Fitting an antibody to the charged loops of TdcF

This site on the bacterial protein TdcF poses a problem of mixed charge. Its loops present lysines, glutamates and exposed backbone close together, and a binder must compensate these groups for the water it displaces.

Target sequence: MVFISGQLPINPATGEMPEGVSAQTEQSLKNLEAILNEAGCTFDNVVKSTCYLADMSYFGEMNAVYGKYFKGDYPARAAFAVKELPKKALVEIEMIAAK

Starting antibody Fv: VH: EVQLVQSGAEVKKPGASVKVSCKASGYTNTEYYIYWVRQAPGQGLEWIGEIFVKNGKANFNEKFKSRATLTVDTSTSTAYLELSSLRSEDTAVYYCARGSNLTYWGQGTLVTVSS VL: DIQMTQSPSSLSASVGDRVTITCKASQNIEDYLAWFQQKPGKAPKGLIYSASSLESGVPSRFSGSGSGTDFTLTISSLQPEDFATYYCQQHLLSPLTFGQGTKVEIK

Here is the predicted structure of the unmutated complex.
Amino acid sequence: MVFISGQLPINPATGEMPEGVSAQTEQSLKNLEAILNEAGCTFDNVVKSTCYLADMSYFGEMNAVYGKYFKGDYPARAAFAVKELPKKALVEIEMIAAK
Amino acid sequence: EVQLVQSGAEVKKPGASVKVSCKASGYTNTEYYIYWVRQAPGQGLEWIGEIFVKNGKANFNEKFKSRATLTVDTSTSTAYLELSSLRSEDTAVYYCARGSNLTYWGQGTLVTVSS
Amino acid sequence: DIQMTQSPSSLSASVGDRVTITCKASQNIEDYLAWFQQKPGKAPKGLIYSASSLESGVPSRFSGSGSGTDFTLTISSLQPEDFATYYCQQHLLSPLTFGQGTKVEIK
Repeated sequence: MVFISGQLPINPATGEMPEGVSAQTEQSLKNLEAILNEAGCTFDNVVKSTCYLADMSYFGEMNAVYGKYFKGDYPARAAFAVKELPKKALVEIEMIAAK
Repeated sequence: EVQLVQSGAEVKKPGASVKVSCKASGYTNTEYYIYWVRQAPGQGLEWIGEIFVKNGKANFNEKFKSRATLTVDTSTSTAYLELSSLRSEDTAVYYCARGSNLTYWGQGTLVTVSS
Repeated sequence: DIQMTQSPSSLSASVGDRVTITCKASQNIEDYLAWFQQKPGKAPKGLIYSASSLESGVPSRFSGSGSGTDFTLTISSLQPEDFATYYCQQHLLSPLTFGQGTKVEIK
């Protein structure tokens, strides 16, 4: 089992978060992909994900991007709004993968 | 490049209100925060609050929540801080800032509150 | 609220000196800490983000270290343009809070 900490949508090259829910979701998923690949995994190995949102009104945009990363069955998922994310992020995503 | 240009200095009497503007220039969407920070003469930096430009949702430092209003005009890319019931201790330079690391700062707006 | 306490409040140094400024958070903030430089009459300028990463265009003589509650900004060889006030700032939770500042003055 590989436990991956929640990924804020911080671009590792610049330290900035891209603007907008869709761009932040893409960045979080790219950050997750890099960690999965270092662990010898892909999104196909993901068995659980948790999506934290700054507001539930962002769910549709987040979900549209999220869905692009899964080609088959989706992992178990929880998605919900929180009071605040670090650095005023709009989205944060964590995952658990199994080899 | 993102630039933030603020309105000019203000002199106010106690009990009045002030409205400071912060115009973002450059090619910007509306999906960003504008942060507001002040600095009293000879003192450190104090966060007032922030506003998400696209939807106008604001968060405030509790110290200011009852007196501060944050608004945006997306058509002009301009954010506003309004502070009411001014006191002499509100004399400060007021800054707007942008970026998840507060990378871009306006030039500051001096507000002087004196009788 | 997360209080940020800087040490020292001020220091005097000569060009070429190594300068160390510390910042202590009242609770664990992981690496959600930034350092800013401010010259008189100017807005703050970002130096360090995520405790240790340099902002673009910041000279390599600046470095940041630490995580959790104890953080350090180091200037390895002080230059004339480095005489300024330095602030740490936490990004973990609202209200966003700054240290009280450290003024670096010419000796």

All structures and binding outcomes here come from computation, not experiment. Antibody residues are marked VH or VL and numbered sequentially along each chain; unmarked residues belong to TdcF. Each candidate is built on and compared with the reference, the best design so far.

Problem 1. VL H91 lies against K87, and their backbones share a hydrogen bond. Is VL H91D bad news for predicted binding?

Solution. No, predicted binding rises greatly, and this candidate becomes the reference. Aspartate keeps both contacts and adds a salt bridge to K87, while VL L92 gains a backbone bond to the same lysine. The charge pairing probably outweighs two hydrogen bonds lost elsewhere.

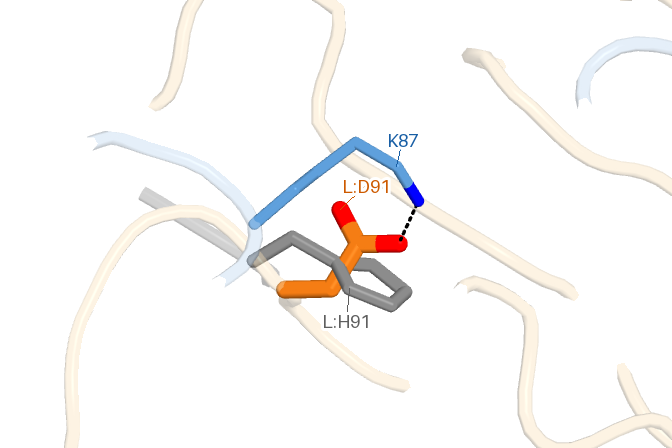
VL H91D beside K87, with the old side chain gray, the new one orange and target residues blue. The close-ups each come from a single predicted structure, whose polar contacts are dashed; some don't hold up in repeat predictions, and the text doesn't count them.

Problem 2. VH N59 only grazes K88. How does VH N59E change modelled binding?

Solution. It leaves modelled binding about as is. Glutamate forms a salt bridge with K88 but also approaches E84, so attraction and repulsion may cancel.

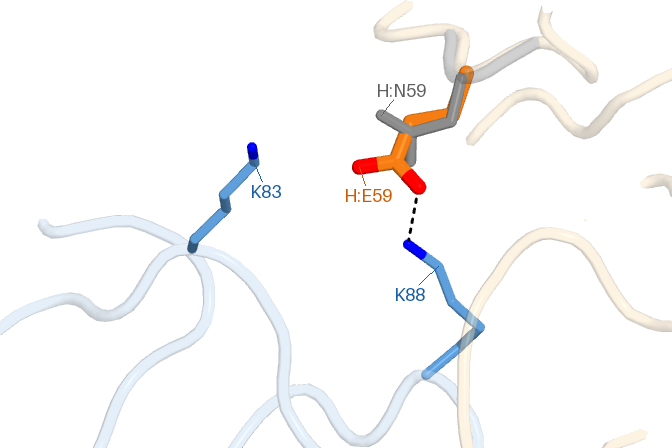
VH N59E with K83 and K88.

Problem 3. VH F52 rests on Y58 and L90, and VH N55 hydrogen-bonds to Y58. Is the candidate with VH F52L and VH N55H predicted to bind worse than the reference?

Solution. No, they are comparable. Leucine keeps both contacts, suggesting that the ring is dispensable, while histidine meets Y58 and bonds to E61. Gains and losses elsewhere may even out.

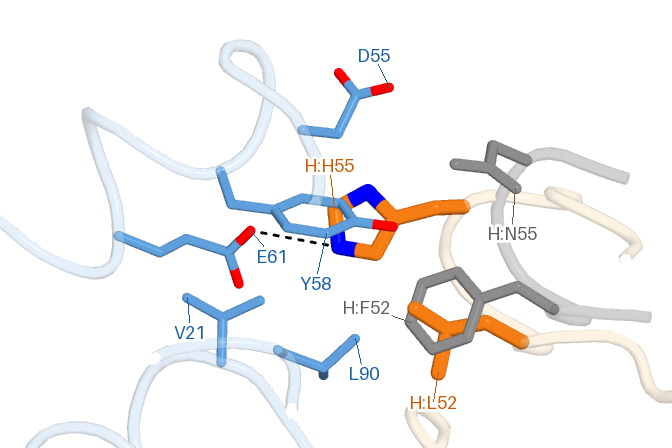
VH F52L and VH N55H with Y58, E61 and L90.

Problem 4. VH E31 hydrogen-bonds to the backbones of G20 and V21, near the like-charged E61; VH N59 skims K88. Do VH E31V and VH N59E bring stronger predicted binding?

Solution. No, predicted binding weakens sharply. Valine touches E19 and G20 but loses both hydrogen bonds, and VH E59 again pairs with K88 near E84. Since VH N59E alone is neutral, the valine is the likely cause.

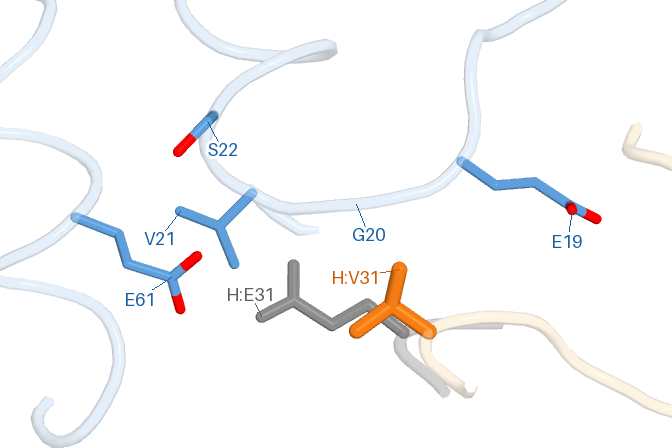
VH E31V with E19, G20, V21 and E61.

Problem 5. VH K54 forms a salt bridge with E61. Does VH K54N spell trouble for computed binding?

Solution. No, the news is neutral. Asparagine finds no lasting contact, and the bridge from VH K57 to D55 also disappears. These two charge pairs apparently contribute little.

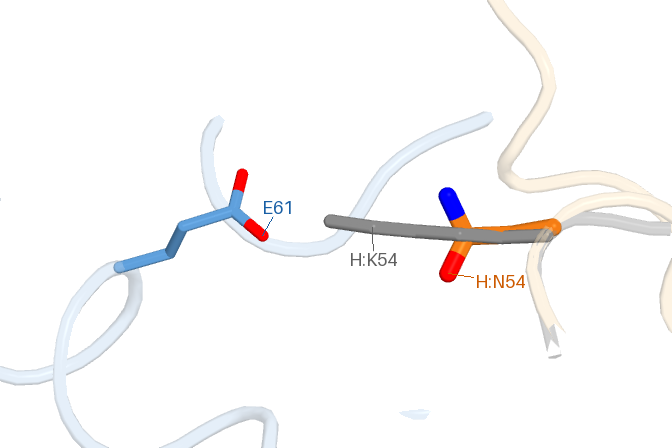
VH K54N with E61.

Problem 6. Framework residue VL Y49 covers T14 and G15, while VL L92 rests on P86 and bonds to the K87 backbone. What do VL Y49D and VL L92N do to predicted binding?

Solution. They erode it. Aspartate gains a salt bridge to K87, but asparagine hardly reaches the target, and VH N101 loses its contacts with G15, E16 and K87. Another charge pair seemingly cannot repay these losses, though either substitution could be responsible.

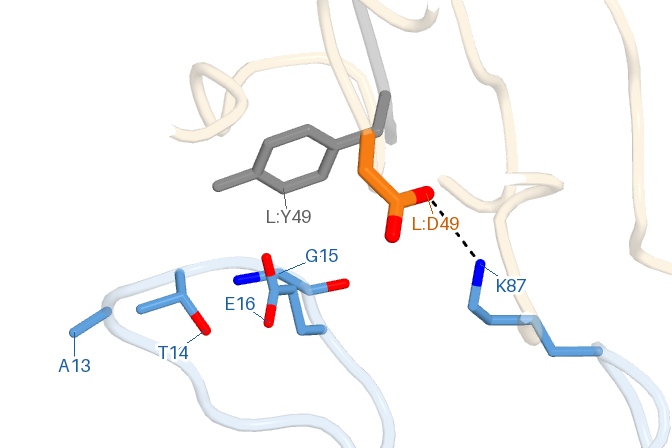
VL Y49D with T14, G15 and K87.

Problem 7. VL L93 leans on E84. Is the VL L93A candidate a poorer binder in the model?

Solution. No, it is on a par with the reference. Alanine scarcely reaches E84, suggesting that the leucine contact matters little.

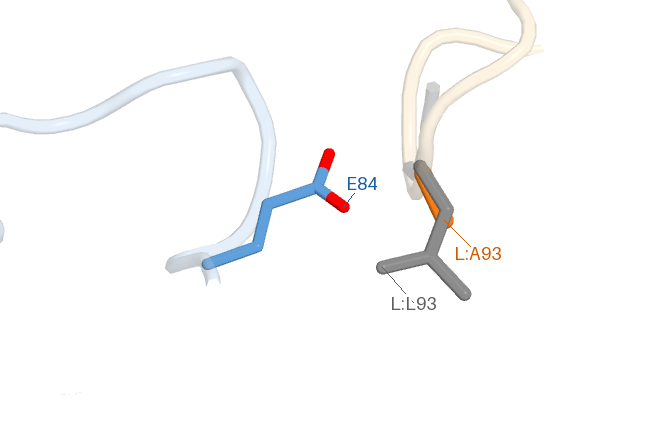
VL L93A with E84.

Problem 8. In CDR-H3, VH R98 forms a salt bridge with E19, and VH S100 hydrogen-bonds to E16, M17 and K87. Do VH R98M and VH S100G strengthen predicted binding?

Solution. No, predicted binding is far weaker. The candidate cannot be placed reliably on the target, so its contacts are unknown. Losing the charge, losing the hydroxyl or loosening the loop could each contribute.

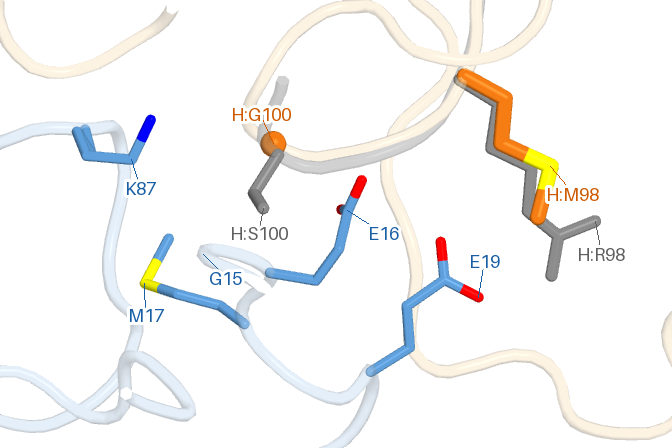
VH R98M and VH S100G laid onto the earlier design's pose, with E16, M17, E19 and K87.

Problem 9. VH T103 hydrogen-bonds to E16, and VL L93 contacts E84. Are VH T103V and VL L93P bad news for modelled binding?

Solution. No, little changes. Valine sits against E16 without the bond, and proline just brushes E84. Neither original contact appears essential.

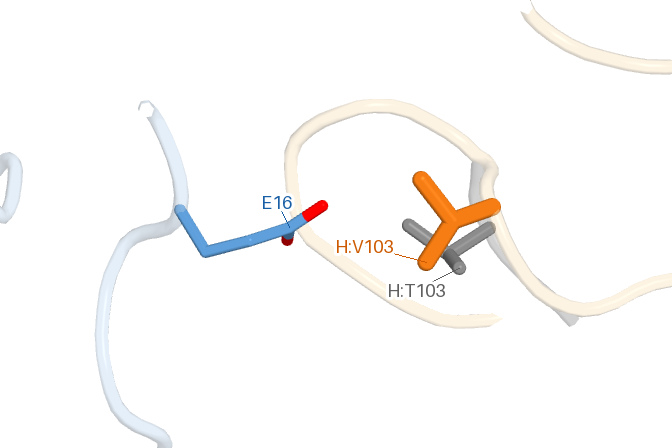
VH T103V with E16.

Problem 10. VH E31 holds the G20 and V21 backbones, while VH E50 forms a salt bridge with K88. How do VH E31V and VH E50W affect predicted binding?

Solution. They erode it severely. Valine still touches G20 and tryptophan touches K88, but the hydrogen bonds and salt bridge vanish. VH E31V is already suspect, so the tryptophan's own cost is uncertain.

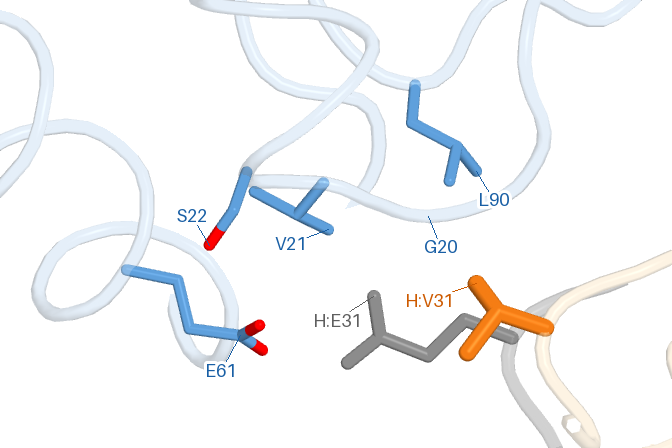
VH E31V with G20, V21, E61 and L90.

Problem 11. VH N29 grazes E19 and G20, and VH E31 bonds to G20 and V21. Is the candidate with VH N29S and VH E31Q expected to bind worse?

Solution. No, it is comparable. Serine makes no stable contact. Glutamine keeps both bonds and adds one to E61, which loses its bridge to VH K54. Hydrogen bonding therefore seems more important than charge at VH position 31.

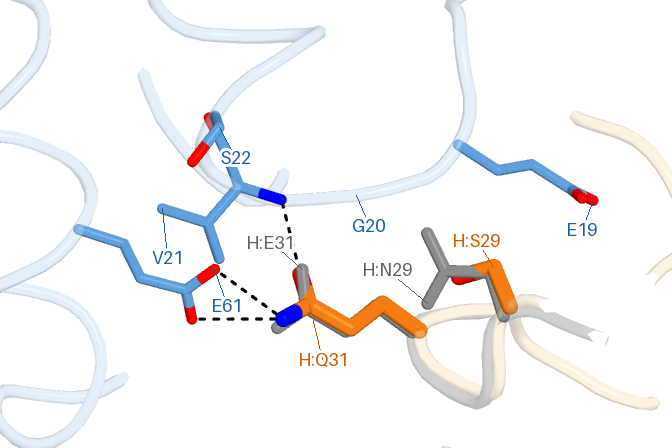
VH N29S and VH E31Q with E19, G20, V21 and E61.

Problem 12. VH Y33 lies against K88, and VL Y49 against T14 and G15. Do VH Y33W and VL Y49N yield stronger predicted binding?

Solution. Yes, stronger binding is predicted, and both join VL H91D in the reference. Tryptophan stays against K88 and bonds to its backbone; asparagine touches G15 and bonds to the T14 backbone. Either new bond, or both, may explain the gain.

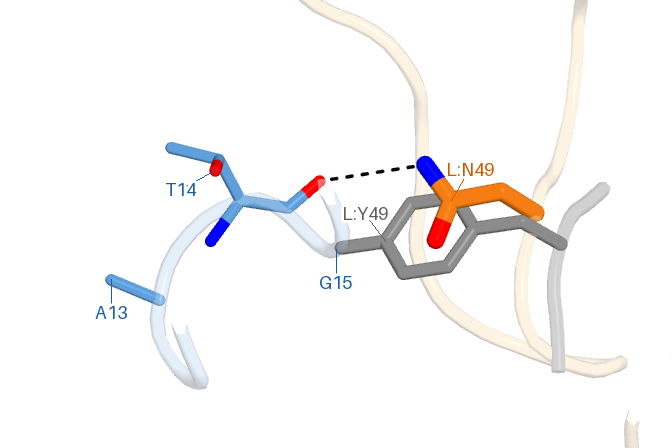
VL Y49N with A13, T14 and G15.

Problem 13. VH N29 brushes E19, while VL L92 contacts P86 and the K87 backbone. Do VH N29V and VL L92M hurt computed binding?

Solution. Yes, computed binding suffers. Valine has no settled contact, and methionine keeps the backbone bond but leaves P86. That lost packing is a plausible cause, although an effect of valine on its own loop remains possible.

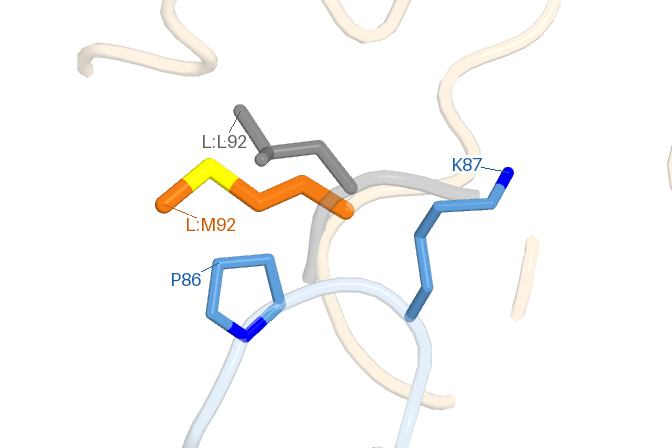
VL L92M with P86 and K87.

Problem 14. VH Y27 has no consistent target contact, and VH S100 bonds to M17 and K87. How do VH Y27R and VH S100Y alter predicted binding?

Solution. They leave it roughly unchanged. Arginine pairs with E19. Tyrosine touches M17, E19, K87 and K88, keeps the K87 bond, and trades the M17 bond for one to Q24. The contacts do not explain why no gain follows.

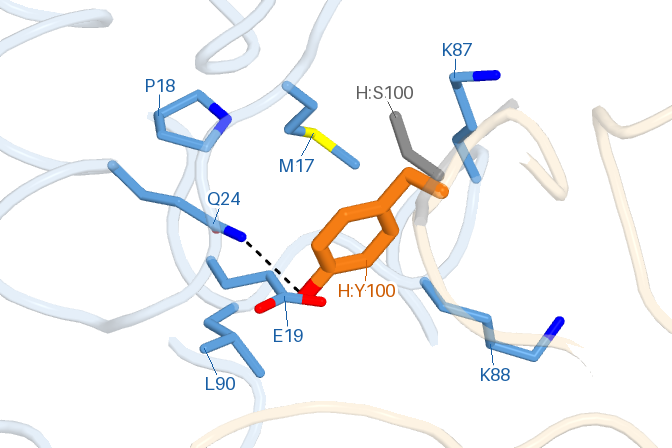
VH S100Y with M17, E19, Q24, K87 and K88.

Problem 15. VL Y32 nestles against L8, P86 and K87; VL N49 bonds to T14 and touches G15. Is the candidate with VL Y32F and VL N49Y predicted to bind worse?

Solution. Yes, worse. Phenylalanine keeps the same partners, and the restored tyrosine covers T14 and G15 and retains the T14 bond, though VL D91 no longer packs against K87. These small shifts leave the cause unclear: the missing hydroxyl, the reversion or both may matter.

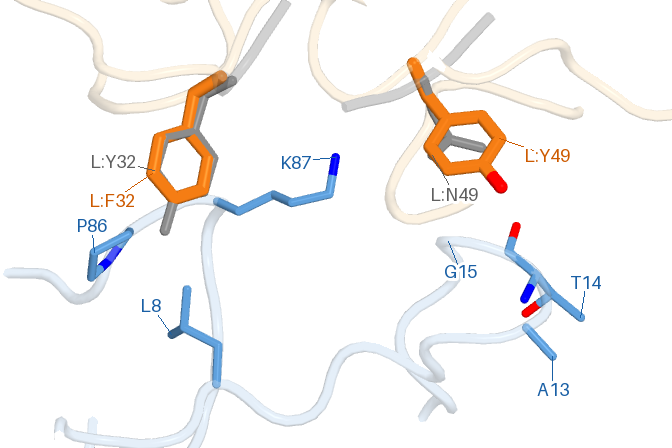
VL Y32F and VL N49Y with L8, T14, G15, P86 and K87.

Problem 16. VH N101 hydrogen-bonds to K87 and the G15 backbone, and VL L92 sits on P86. Do VH N101K and VL L92T improve modelled binding?

Solution. No, modelled binding falls steeply. Lysine forms a salt bridge with E16 but forfeits both asparagine bonds. Threonine keeps the K87 backbone bond but loses P86, and VH S100 releases K87. Disruption around K87 probably explains the drop, with neither substitution isolated.

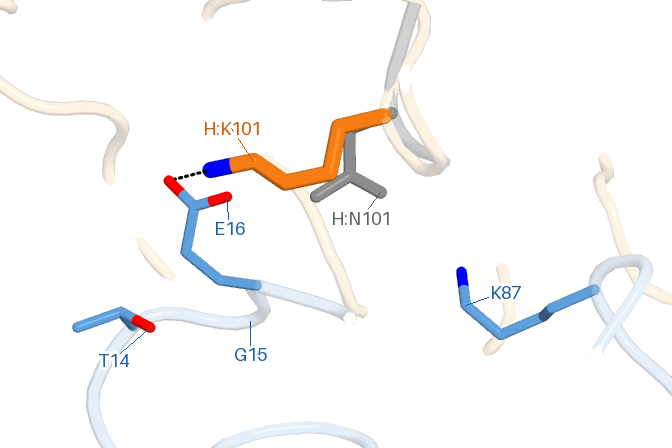
VH N101K with G15, E16 and K87.

The best design is candidate 12, carrying VL H91D, VH Y33W and VL Y49N. It is predicted to bind far better than the start, with a confidently modelled interface.

Final sequence: VH: EVQLVQSGAEVKKPGASVKVSCKASGYTNTEYWIYWVRQAPGQGLEWIGEIFVKNGKANFNEKFKSRATLTVDTSTSTAYLELSSLRSEDTAVYYCARGSNLTYWGQGTLVTVSS VL: DIQMTQSPSSLSASVGDRVTITCKASQNIEDYLAWFQQKPGKAPKGLINSASSLESGVPSRFSGSGSGTDFTLTISSLQPEDFATYYCQQDLLSPLTFGQGTKVEIK

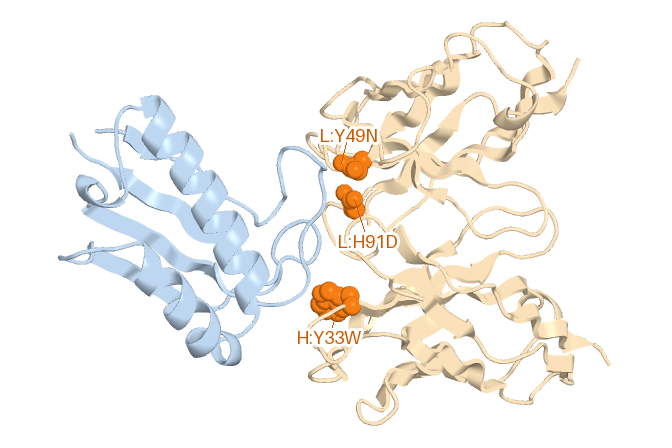
The final complex, with TdcF pale blue, the antibody pale orange and side chains that differ from the start as orange spheres.

The predictions favor a binder organized around K87 and K88, each with an acidic partner. Aspartate at VL 91 gives the clearest gain, while VH E50 pairs with K88. Around these lysines, the favored design keeps VH N101 for hydrogen bonds and VL Y32 and VL L92 against P86. Tryptophan at VH 33 and asparagine at VL 49, both bonding to target backbone, are favored as a pair. VH 31 appears to need a hydrogen-bonding side chain such as glutamate or glutamine.

The predictions discourage valine at VH 31, stripping VH R98 and VH S100 of their polar groups together, and replacing VL L92, although each warning rests on paired substitutions. VH 54, VH 59, VH 103 and VL 93 tolerate the changes tried. Extra salt bridges bring no predicted benefit when they come with a nearby like charge or at the expense of existing hydrogen bonds and packing.